Mutating a helical minibinder against a bacterial DUF1667 domain-containing protein

The surface that the binder covered on this bacterial DUF1667 domain-containing protein had an exposed strand offering hydrogen bonds, a neighbouring helix with a hydrophobic face, and a rim of loops rich in arginine. Every structure and outcome described here was computed, and none has been checked by experiment.

Target sequence: MPERDIICIGCPMGCSLNVTVENGEVRSVRGNLCNRGVRYAHDEVTAPKRMVTSLIRVGDQGPPLSVRTDKPIDKALIFPCLDAIRQARVNLPVRRGDVVIERVLGTDVNIIATRDLG

Starting binder, 70 residues: SREEKREKVIEIMEEYIEEMAEKDPELAEKMEEVLEEIKEDDEMMDDLVDYYEEGDVELIKAQLEYEAEN

Predicted structure:
Amino acid sequence: MPERDIICIGCPMGCSLNVTVENGEVRSVRGNLCNRGVRYAHDEVTAPKRMVTSLIRVGDQGPPLSVRTDKPIDKALIFPCLDAIRQARVNLPVRRGDVVIERVLGTDVNIIATRDLG
Amino acid sequence: SREEKREKVIEIMEEYIEEMAEKDPELAEKMEEVLEEIKEDDEMMDDLVDYYEEGDVELIKAQLEYEAEN
Repeated sequence: MPERDIICIGCPMGCSLNVTVENGEVRSVRGNLCNRGVRYAHDEVTAPKRMVTSLIRVGDQGPPLSVRTDKPIDKALIFPCLDAIRQARVNLPVRRGDVVIERVLGTDVNIIATRDLG
Repeated sequence: SREEKREKVIEIMEEYIEEMAEKDPELAEKMEEVLEEIKEDDEMMDDLVDYYEEGDVELIKAQLEYEAEN
């Protein structure tokens, strides 16, 4: 039976969870100190989401612009999201927090600049 | 500590570059250039450390490779 080790971020304790998965469903969770650990494990197995960072080259020289999602995006969309970022047109100057892509891939997630450039 | 995890993330990327050098030396060179850019971006490094803490080592490697190819 497949087991996964997951660090719970649902509370400050940071419990190390051992999760048993069968047919894409959580069968058991060990190591949690509270019910949040059980829910966290379930969500991580069924609907994992991640922040995405990337670098955009602006012009032929100089440092690239760093960008990231403004909230976690579906893990399955990470590489399509990177493709969208790669194709984005960026006009300098840019300030930290500027939206580079609004609603990437039609989601409710925006891509924002994480530094000033230009 | 976050600084120790940052060093681990860098080690992961460096080891992957070495593996790639035997398969595709030109890509490995681009990955080295990208690694240096990533190392100087504190916010990007923080996000990669978060990946490491969540156990997504393969995502760290894949993203390094992706940035180097594109």

At the start, the binder's third helix laid Met44, Asp47 and Tyr51 along the target stretch from Met51 to Leu55. Its fourth helix set Leu59, Ala62 and Tyr66 against the hydrophobic face around target Phe79, while Gln63 and Glu67 hydrogen bonded to the strand. Acidic binder residues paired with the basic rim. Each mutant was made from the best design so far, called the parent, and compared with it. All mutations were in the binder.

1. Glu43Asp was predicted to gain affinity for the target. Near the start of the third helix, Glu43 had formed a salt bridge with target Arg96 and a hydrogen bond with Thr114. Aspartate, one methylene shorter, stayed against target Thr114 but paired with Arg68, and binder Asp41 gained a bridge to target Arg115. It was unclear which of these shifts mattered. This mutant became the parent.

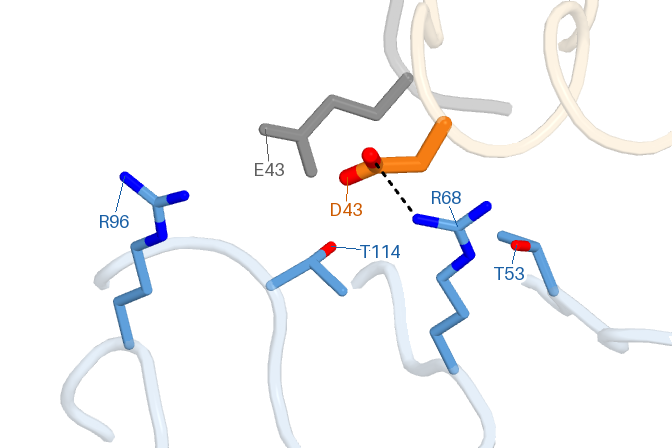
Glu43Asp, with the old side chain gray, the new one orange, and target Thr53, Arg68, Arg96 and Thr114 blue. These views use one predicted model apiece and draw its polar contacts as dashes; the text goes by what most predictions agree on, which may be fewer bonds.

2. With Gln63His/Glu67Ile/Asn70Trp, the binder was expected to bind less strongly. The terminal tryptophan spread across target Leu55, Ile56, Arg57, Pro64 and Arg86, but the three old side chains took with them their hydrogen bonds to target Thr53, Ser54 and Arg86. Binder Glu37 and Asp43 also lost salt bridges, although Glu69 gained one. The added packing apparently did not repay the lost polar contacts.

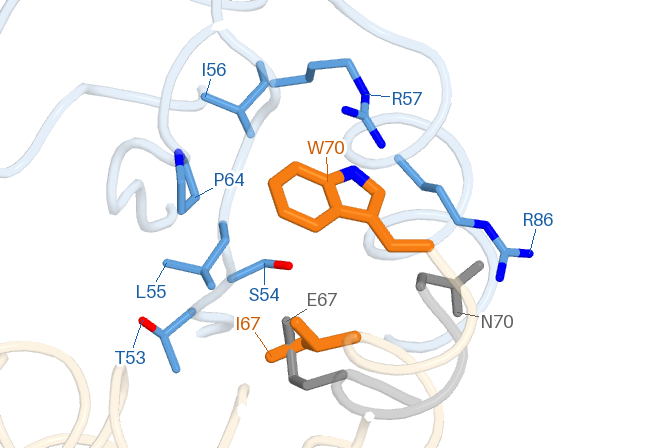
Asn70Trp and Glu67Ile beside target Thr53 to Arg57, Pro64 and Arg86.

3. Once Asp43Leu was introduced, the modelled binder held the target about as before. Leucine rested on target Arg68 and Thr114 as aspartate had, but could not form the salt bridge. That suggested the charge at this position was worth little, as is common for ion pairs exposed to water. The parent kept Asp43.

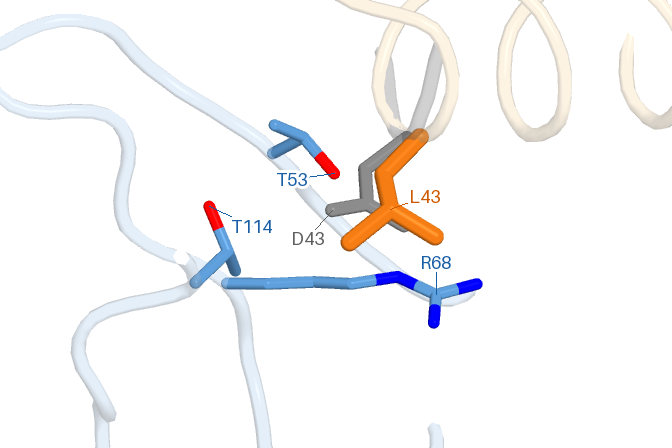
Asp43Leu near target Thr53, Arg68 and Thr114.

4. Relative to the parent, Asp43Glu/Met44Tyr/Asp47Glu was predicted to bind worse. Glu43 reached both Arg68 and Arg96 on the target, Tyr44 covered the same strand residues as methionine, and Glu47 exchanged a bridge to target Arg68 for a backbone hydrogen bond to Val52. These contacts did not explain the loss, though three larger side chains may have fitted less comfortably.

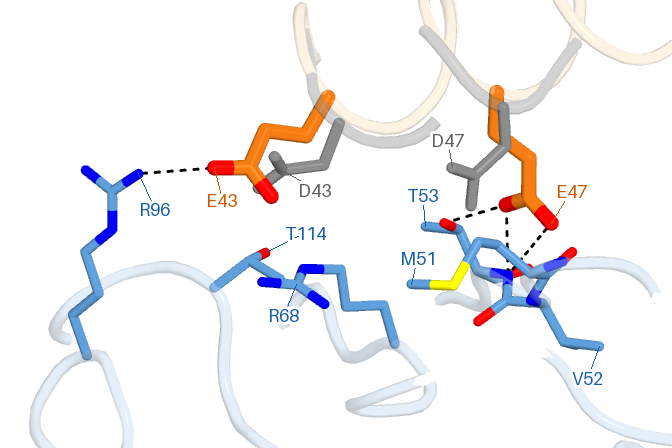
Asp47Glu and Asp43Glu with target Met51 to Thr53, Arg68, Arg96 and Thr114.

5. For Asp41Gly/Glu54Ile/Glu67Lys, computed binding was far weaker than the parent's, and the binder could not be placed reliably. In the parent, Asp41 had engaged target Ser66 and Arg115, Glu54 had paired with target Arg50, and Glu67 had hydrogen bonded to target Ser54. Removing three acids and adding a lysine plausibly made a poor match for so basic a surface.

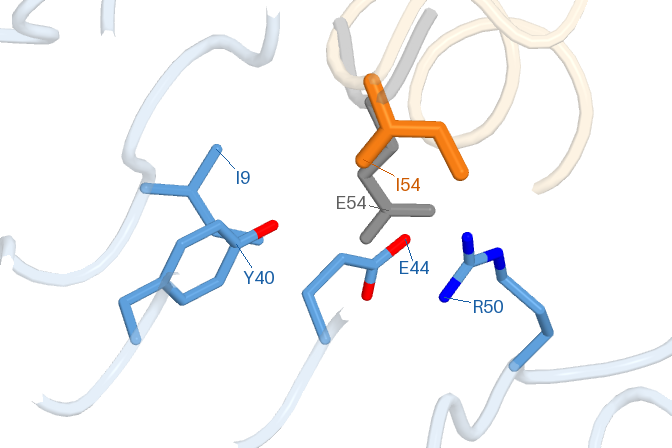
Glu54Ile, laid onto the parent's pose, near target Ile9, Tyr40, Glu44 and Arg50.

6. Asp47Asn/Glu54Asp/Asn70His gained predicted affinity. Asp47 had bonded to target Thr53 and Arg68, whereas Asn47 hydrogen bonded to the backbone of target Met51. An amide can donate to a backbone carbonyl, which a carboxylate cannot, and that may have suited this stretch. Asp54 kept the bridge to target Arg50, and His70 lay against target Arg86 without the former hydrogen bond. Binder Asp41 and Asp43 lost their salt bridges. No one mutation could be credited, and all three were carried forward.

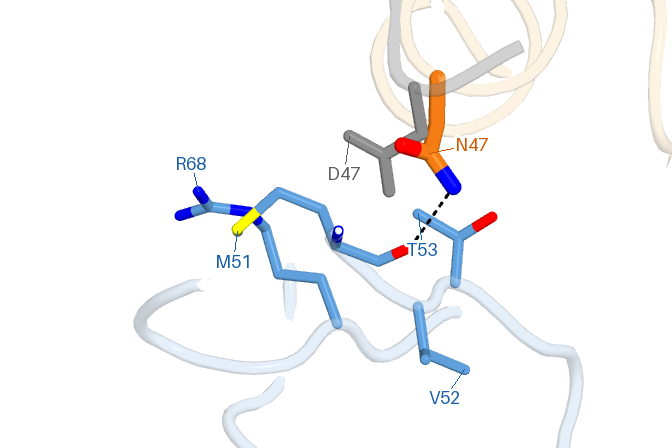
Asp47Asn beside target Met51, Val52, Thr53 and Arg68.

7. With Asn47Ala/Leu59Met/Gln63His, the binder was expected to bind far less strongly, and no trustworthy complex emerged. Asn47 and Gln63 had hydrogen bonded to the target backbone at Met51 and Thr53, and Leu59 had sat on target Ile78 and Phe79. Disturbing both amides and the hydrophobic contact together was probably more than the interface could absorb.

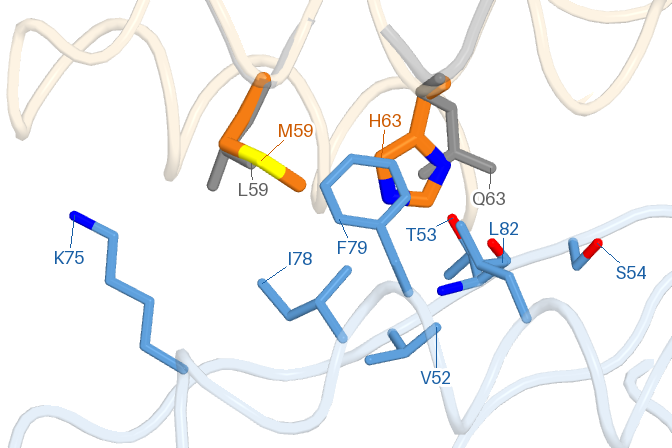
Leu59Met and Gln63His, superimposed on the parent's pose, with target Thr53, Ile78, Phe79 and Leu82.

8. Glu29Ala left predicted binding about where it had been. This position on the second helix made no lasting contact with the target as either glutamate or alanine, so there was presumably little to lose. The mutation was not kept.

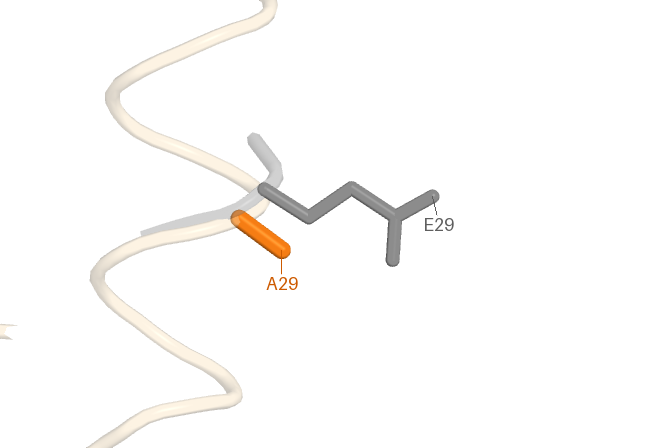
Glu29Ala, with no target residue near enough to draw.

9. Compared with the parent, Glu37Val/Asp54Trp/His70Gln was predicted to bind about the same. Val37 gave up a bridge to target Arg57 and touched Leu55. Trp54 gave up the bridge to target Arg50 but lay across that residue and Ile9, Tyr40 and Glu44, while Gln70 stayed on target Arg86. New packing may have balanced the lost ion pairs, and the parent was retained.

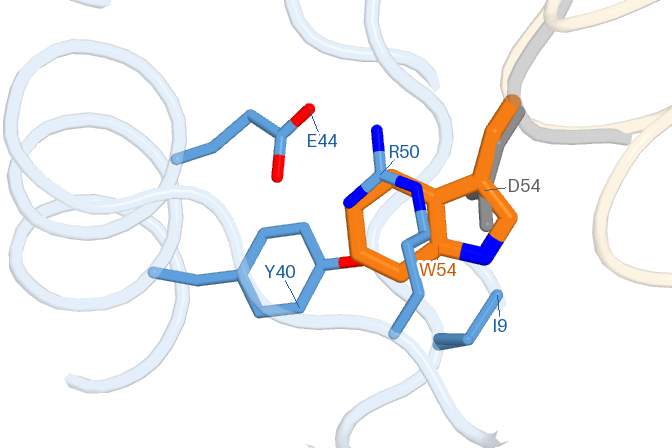
Asp54Trp among target Ile9, Tyr40, Glu44 and Arg50.

10. For Lys39Met/Asp43Glu/Gln63Leu, computed binding roughly matched the parent's. Binder position 39 stayed out of contact, and Glu43 added bridges to target Arg68 and Arg96. Leu63 lost the backbone hydrogen bond to target Thr53 but settled against Phe79 and Leu82. Lying between the target's strand and helix, position 63 seemed able to use either. None of the three was kept.

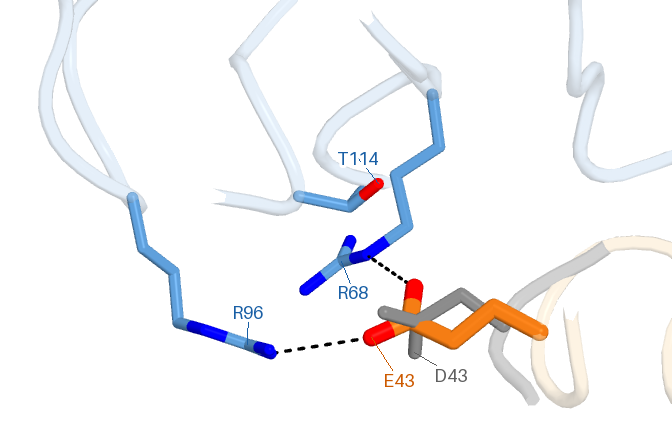
Asp43Glu with target Arg68, Arg96 and Thr114.

11. Glu37Lys/Tyr66His/Glu67Asp was predicted to lose affinity. Lys37 put a positive charge where glutamate had paired with target Arg57. The smaller His66 still touched target Leu82 and bonded to Asp83, but lost tyrosine's hydrogen bond to the Leu82 backbone and its contact with Arg86. Asp67 preserved the hydrogen bonds to the strand, which made the other two mutations the likelier causes.

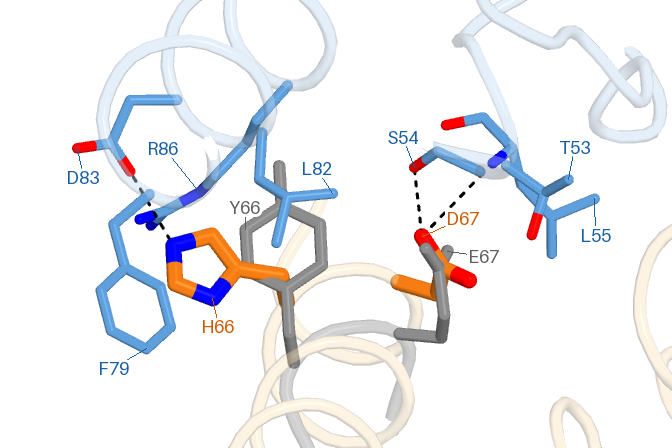
Tyr66His and Glu67Asp with target Thr53 to Leu55, Phe79, Leu82, Asp83 and Arg86.

12. Given Met44Glu/Asp56Gln/Ala62Met, the binder was expected to bind much more weakly, and its position became uncertain. Met44 had covered target Thr53 to Leu55, Asp56 had bridged target Arg50 and Lys75, and Ala62 had fitted against target Phe79. A partly buried charge, lost ion pairs and crowding at the phenylalanine were all possible reasons.

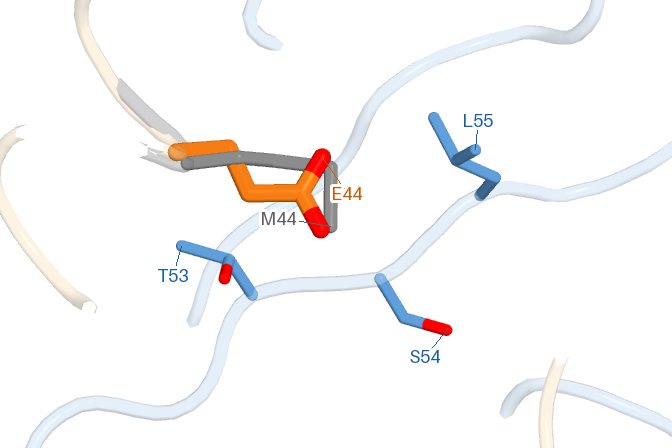
Met44Glu, placed in the parent's pose, over target Thr53, Ser54 and Leu55.

13. Once Tyr51Trp/Asp54Glu/Glu67Val was introduced, the modelled binder held the target far more loosely. Trp51 kept the backbone hydrogen bond to target Met51 but leaned on Ile78 instead of Arg50, and Glu54 kept its salt bridge. Val67 lost the hydrogen bonds to target Ser54 and Leu55 and only grazed the serine. Binder Glu37 and Tyr66 also lost polar contacts, suggesting that the disturbance had spread.

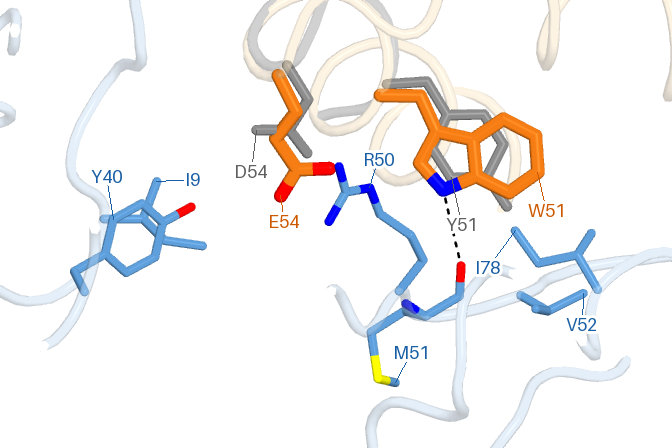
Tyr51Trp and Asp54Glu near target Tyr40, Arg50, Met51 and Ile78.

14. Relative to the parent, Glu65Val was predicted to bind about equally well. Although it sat on the fourth helix next to Tyr66, neither side chain engaged the target consistently. Adjacent residues in a helix point about 100 degrees apart, so one can be in the interface while the next is clear of it. The parent was unchanged.

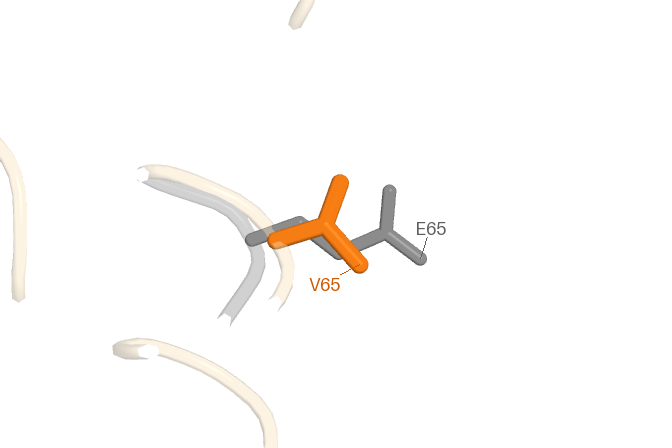
Glu65Val, with no target residue within drawing range.

15. For Tyr16Glu/Leu48Phe/Glu65Val, computed binding was stronger than the parent's. None of these positions made steady target contact before or after, but binder Asn47 gained a hydrogen bond to target Thr53, and Gln63 came against target Leu82. Since Glu65Val alone had been neutral, the gain probably involved one or both of the others. Phe48 might have adjusted the seating of the third helix, but the contacts did not establish a mechanism. This mutant became the parent.

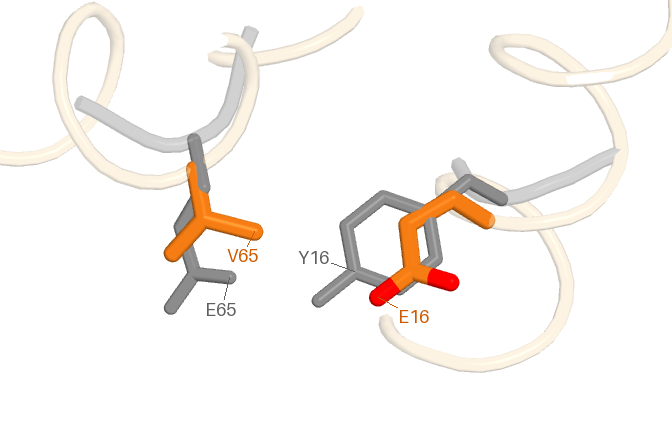
Tyr16Glu and Glu65Val, with no target residue close enough to show.

16. Glu37Tyr/Met44Phe/His70Leu lost predicted affinity. Tyr37 kept contact with target Pro64 but not with Leu55 or Arg57. Phe44 covered the same strand residues as methionine, and Leu70 remained on target Arg86. As in mutant 4, an aromatic residue at binder position 44 accompanied a loss, hinting that flexible methionine followed the strand better than a rigid ring.

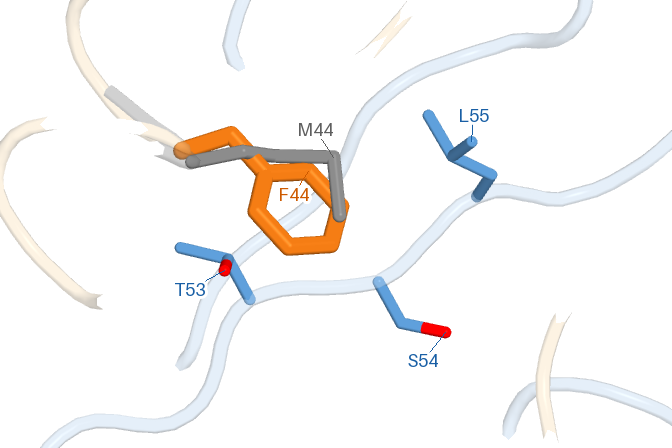
Met44Phe against target Thr53, Ser54 and Leu55.

17. With Asn47Glu/Tyr51Arg/Glu67Asn, the binder was expected to bind far less strongly, and no dependable binding mode was found. Asn47 and Tyr51 had both hydrogen bonded to the backbone of target Met51, and Glu67 to target Ser54. Tyr51 had also rested on target Arg50, so an arginine in its place may have added charge repulsion.

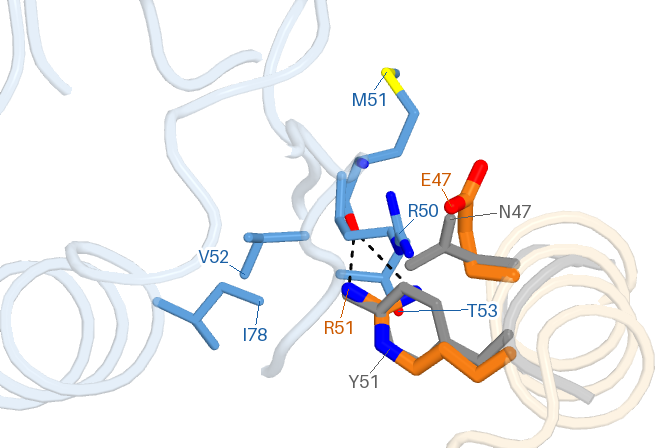
Asn47Glu and Tyr51Arg, overlaid on the parent's pose, with target Arg50 to Thr53 and Ile78.

18. After Glu37Ile/Ala62Gly/Glu67His, predicted binding stayed about as before. Ile37 lost the bridge to target Arg57, Gly62 hardly reached target Phe79, and His67 touched target Ser54 without a hydrogen bond. Meanwhile binder Asp43 paired with target Arg115, Asn47 bonded to the target Thr53 backbone, and Gln63 traded its own bond there for contact with target Phe79. These rearrangements may have compensated, but the mutant was not adopted.

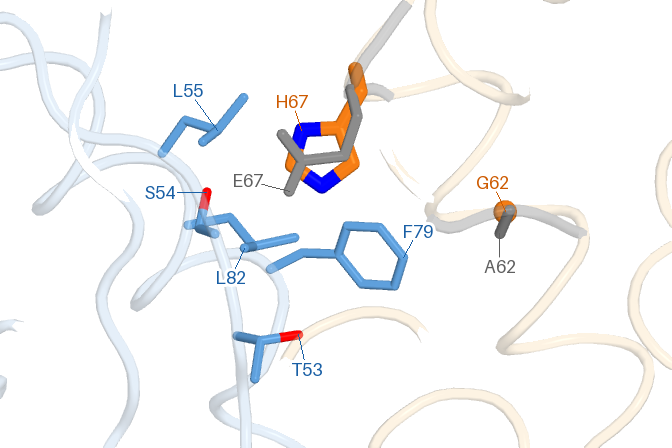
Glu67His and Ala62Gly with target Thr53 to Leu55, Phe79 and Leu82.

19. Compared with the parent, Asn47Gln/Asp56Asn/Gln63Glu was predicted to bind far worse, with no convincing placement on the target. Each change looked conservative, yet Gln47 lengthened an amide that had bonded to target Met51 and Thr53, and Asn56 removed the charge that had paired with target Arg50 and Lys75. Glu63 lacked the donor that glutamine had presumably offered the target Thr53 backbone. Any of these could have contributed.

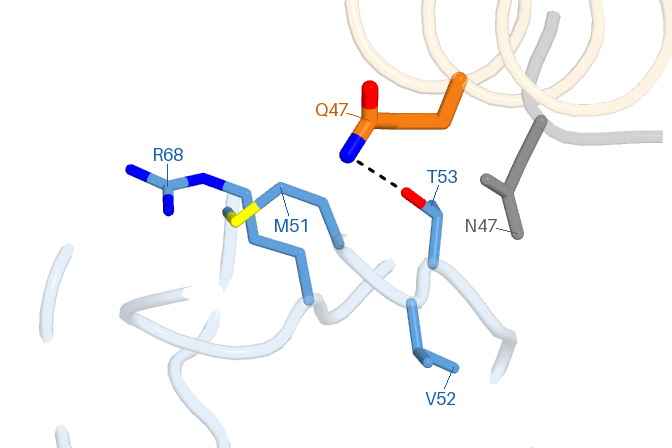
Asn47Gln, set in the parent's pose, beside target Met51, Val52, Thr53 and Arg68.

The best design overall was mutant 15, which carried Tyr16Glu/Glu43Asp/Asp47Asn/Leu48Phe/Glu54Asp/Glu65Val/Asn70His. It was predicted to bind far better than the starting binder, and its interface was modelled with confidence.

Final binder: SREEKREKVIEIMEEEIEEMAEKDPELAEKMEEVLEEIKEDDDMMDNFVDYYEDGDVELIKAQLVYEAEH

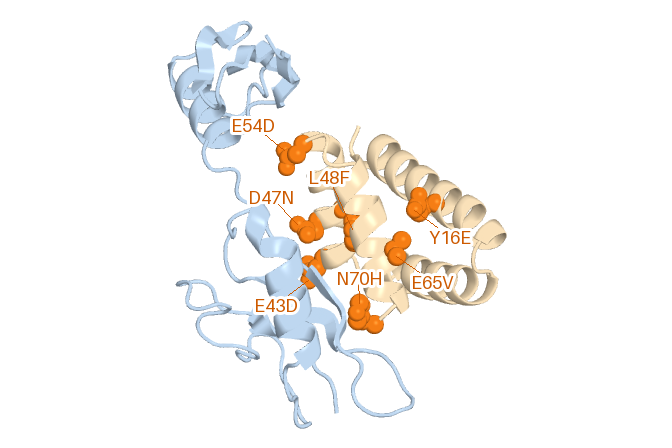
The final complex, with the target pale blue, the binder pale orange, and side chains that differ from the start as orange spheres.

Most mutations came in groups, so the preferences at single positions remained inferences. Along target Met51 to Leu55, the predictions favored hydrogen bonding side chains on the binder (Asn47, Tyr51, Gln63 and Glu67), with flexible Met44 lying over the strand. On the target helix bearing Ile78, Phe79 and Leu82, they favored aliphatic Leu59, a small residue at 62, and Tyr66, which both packed and hydrogen bonded. At the rim they favored an acid at binder position 56, paired with target Arg50 and Lys75. Salt bridges from binder positions 37, 43 and 54 appeared replaceable, and changes outside the interface were also worth trying.

The predictions went against combinations that neutralized Asp56, replaced Tyr51, put a ring or a charge at position 44, or removed several acids at once. Most replacements of Gln63 and Glu67 also accompanied losses, with only Leu63 and His67 tolerated. Overall, they favored preserving the hydrogen bonds to the target's strand and a negative charge facing its rim over adding bulk for extra contact.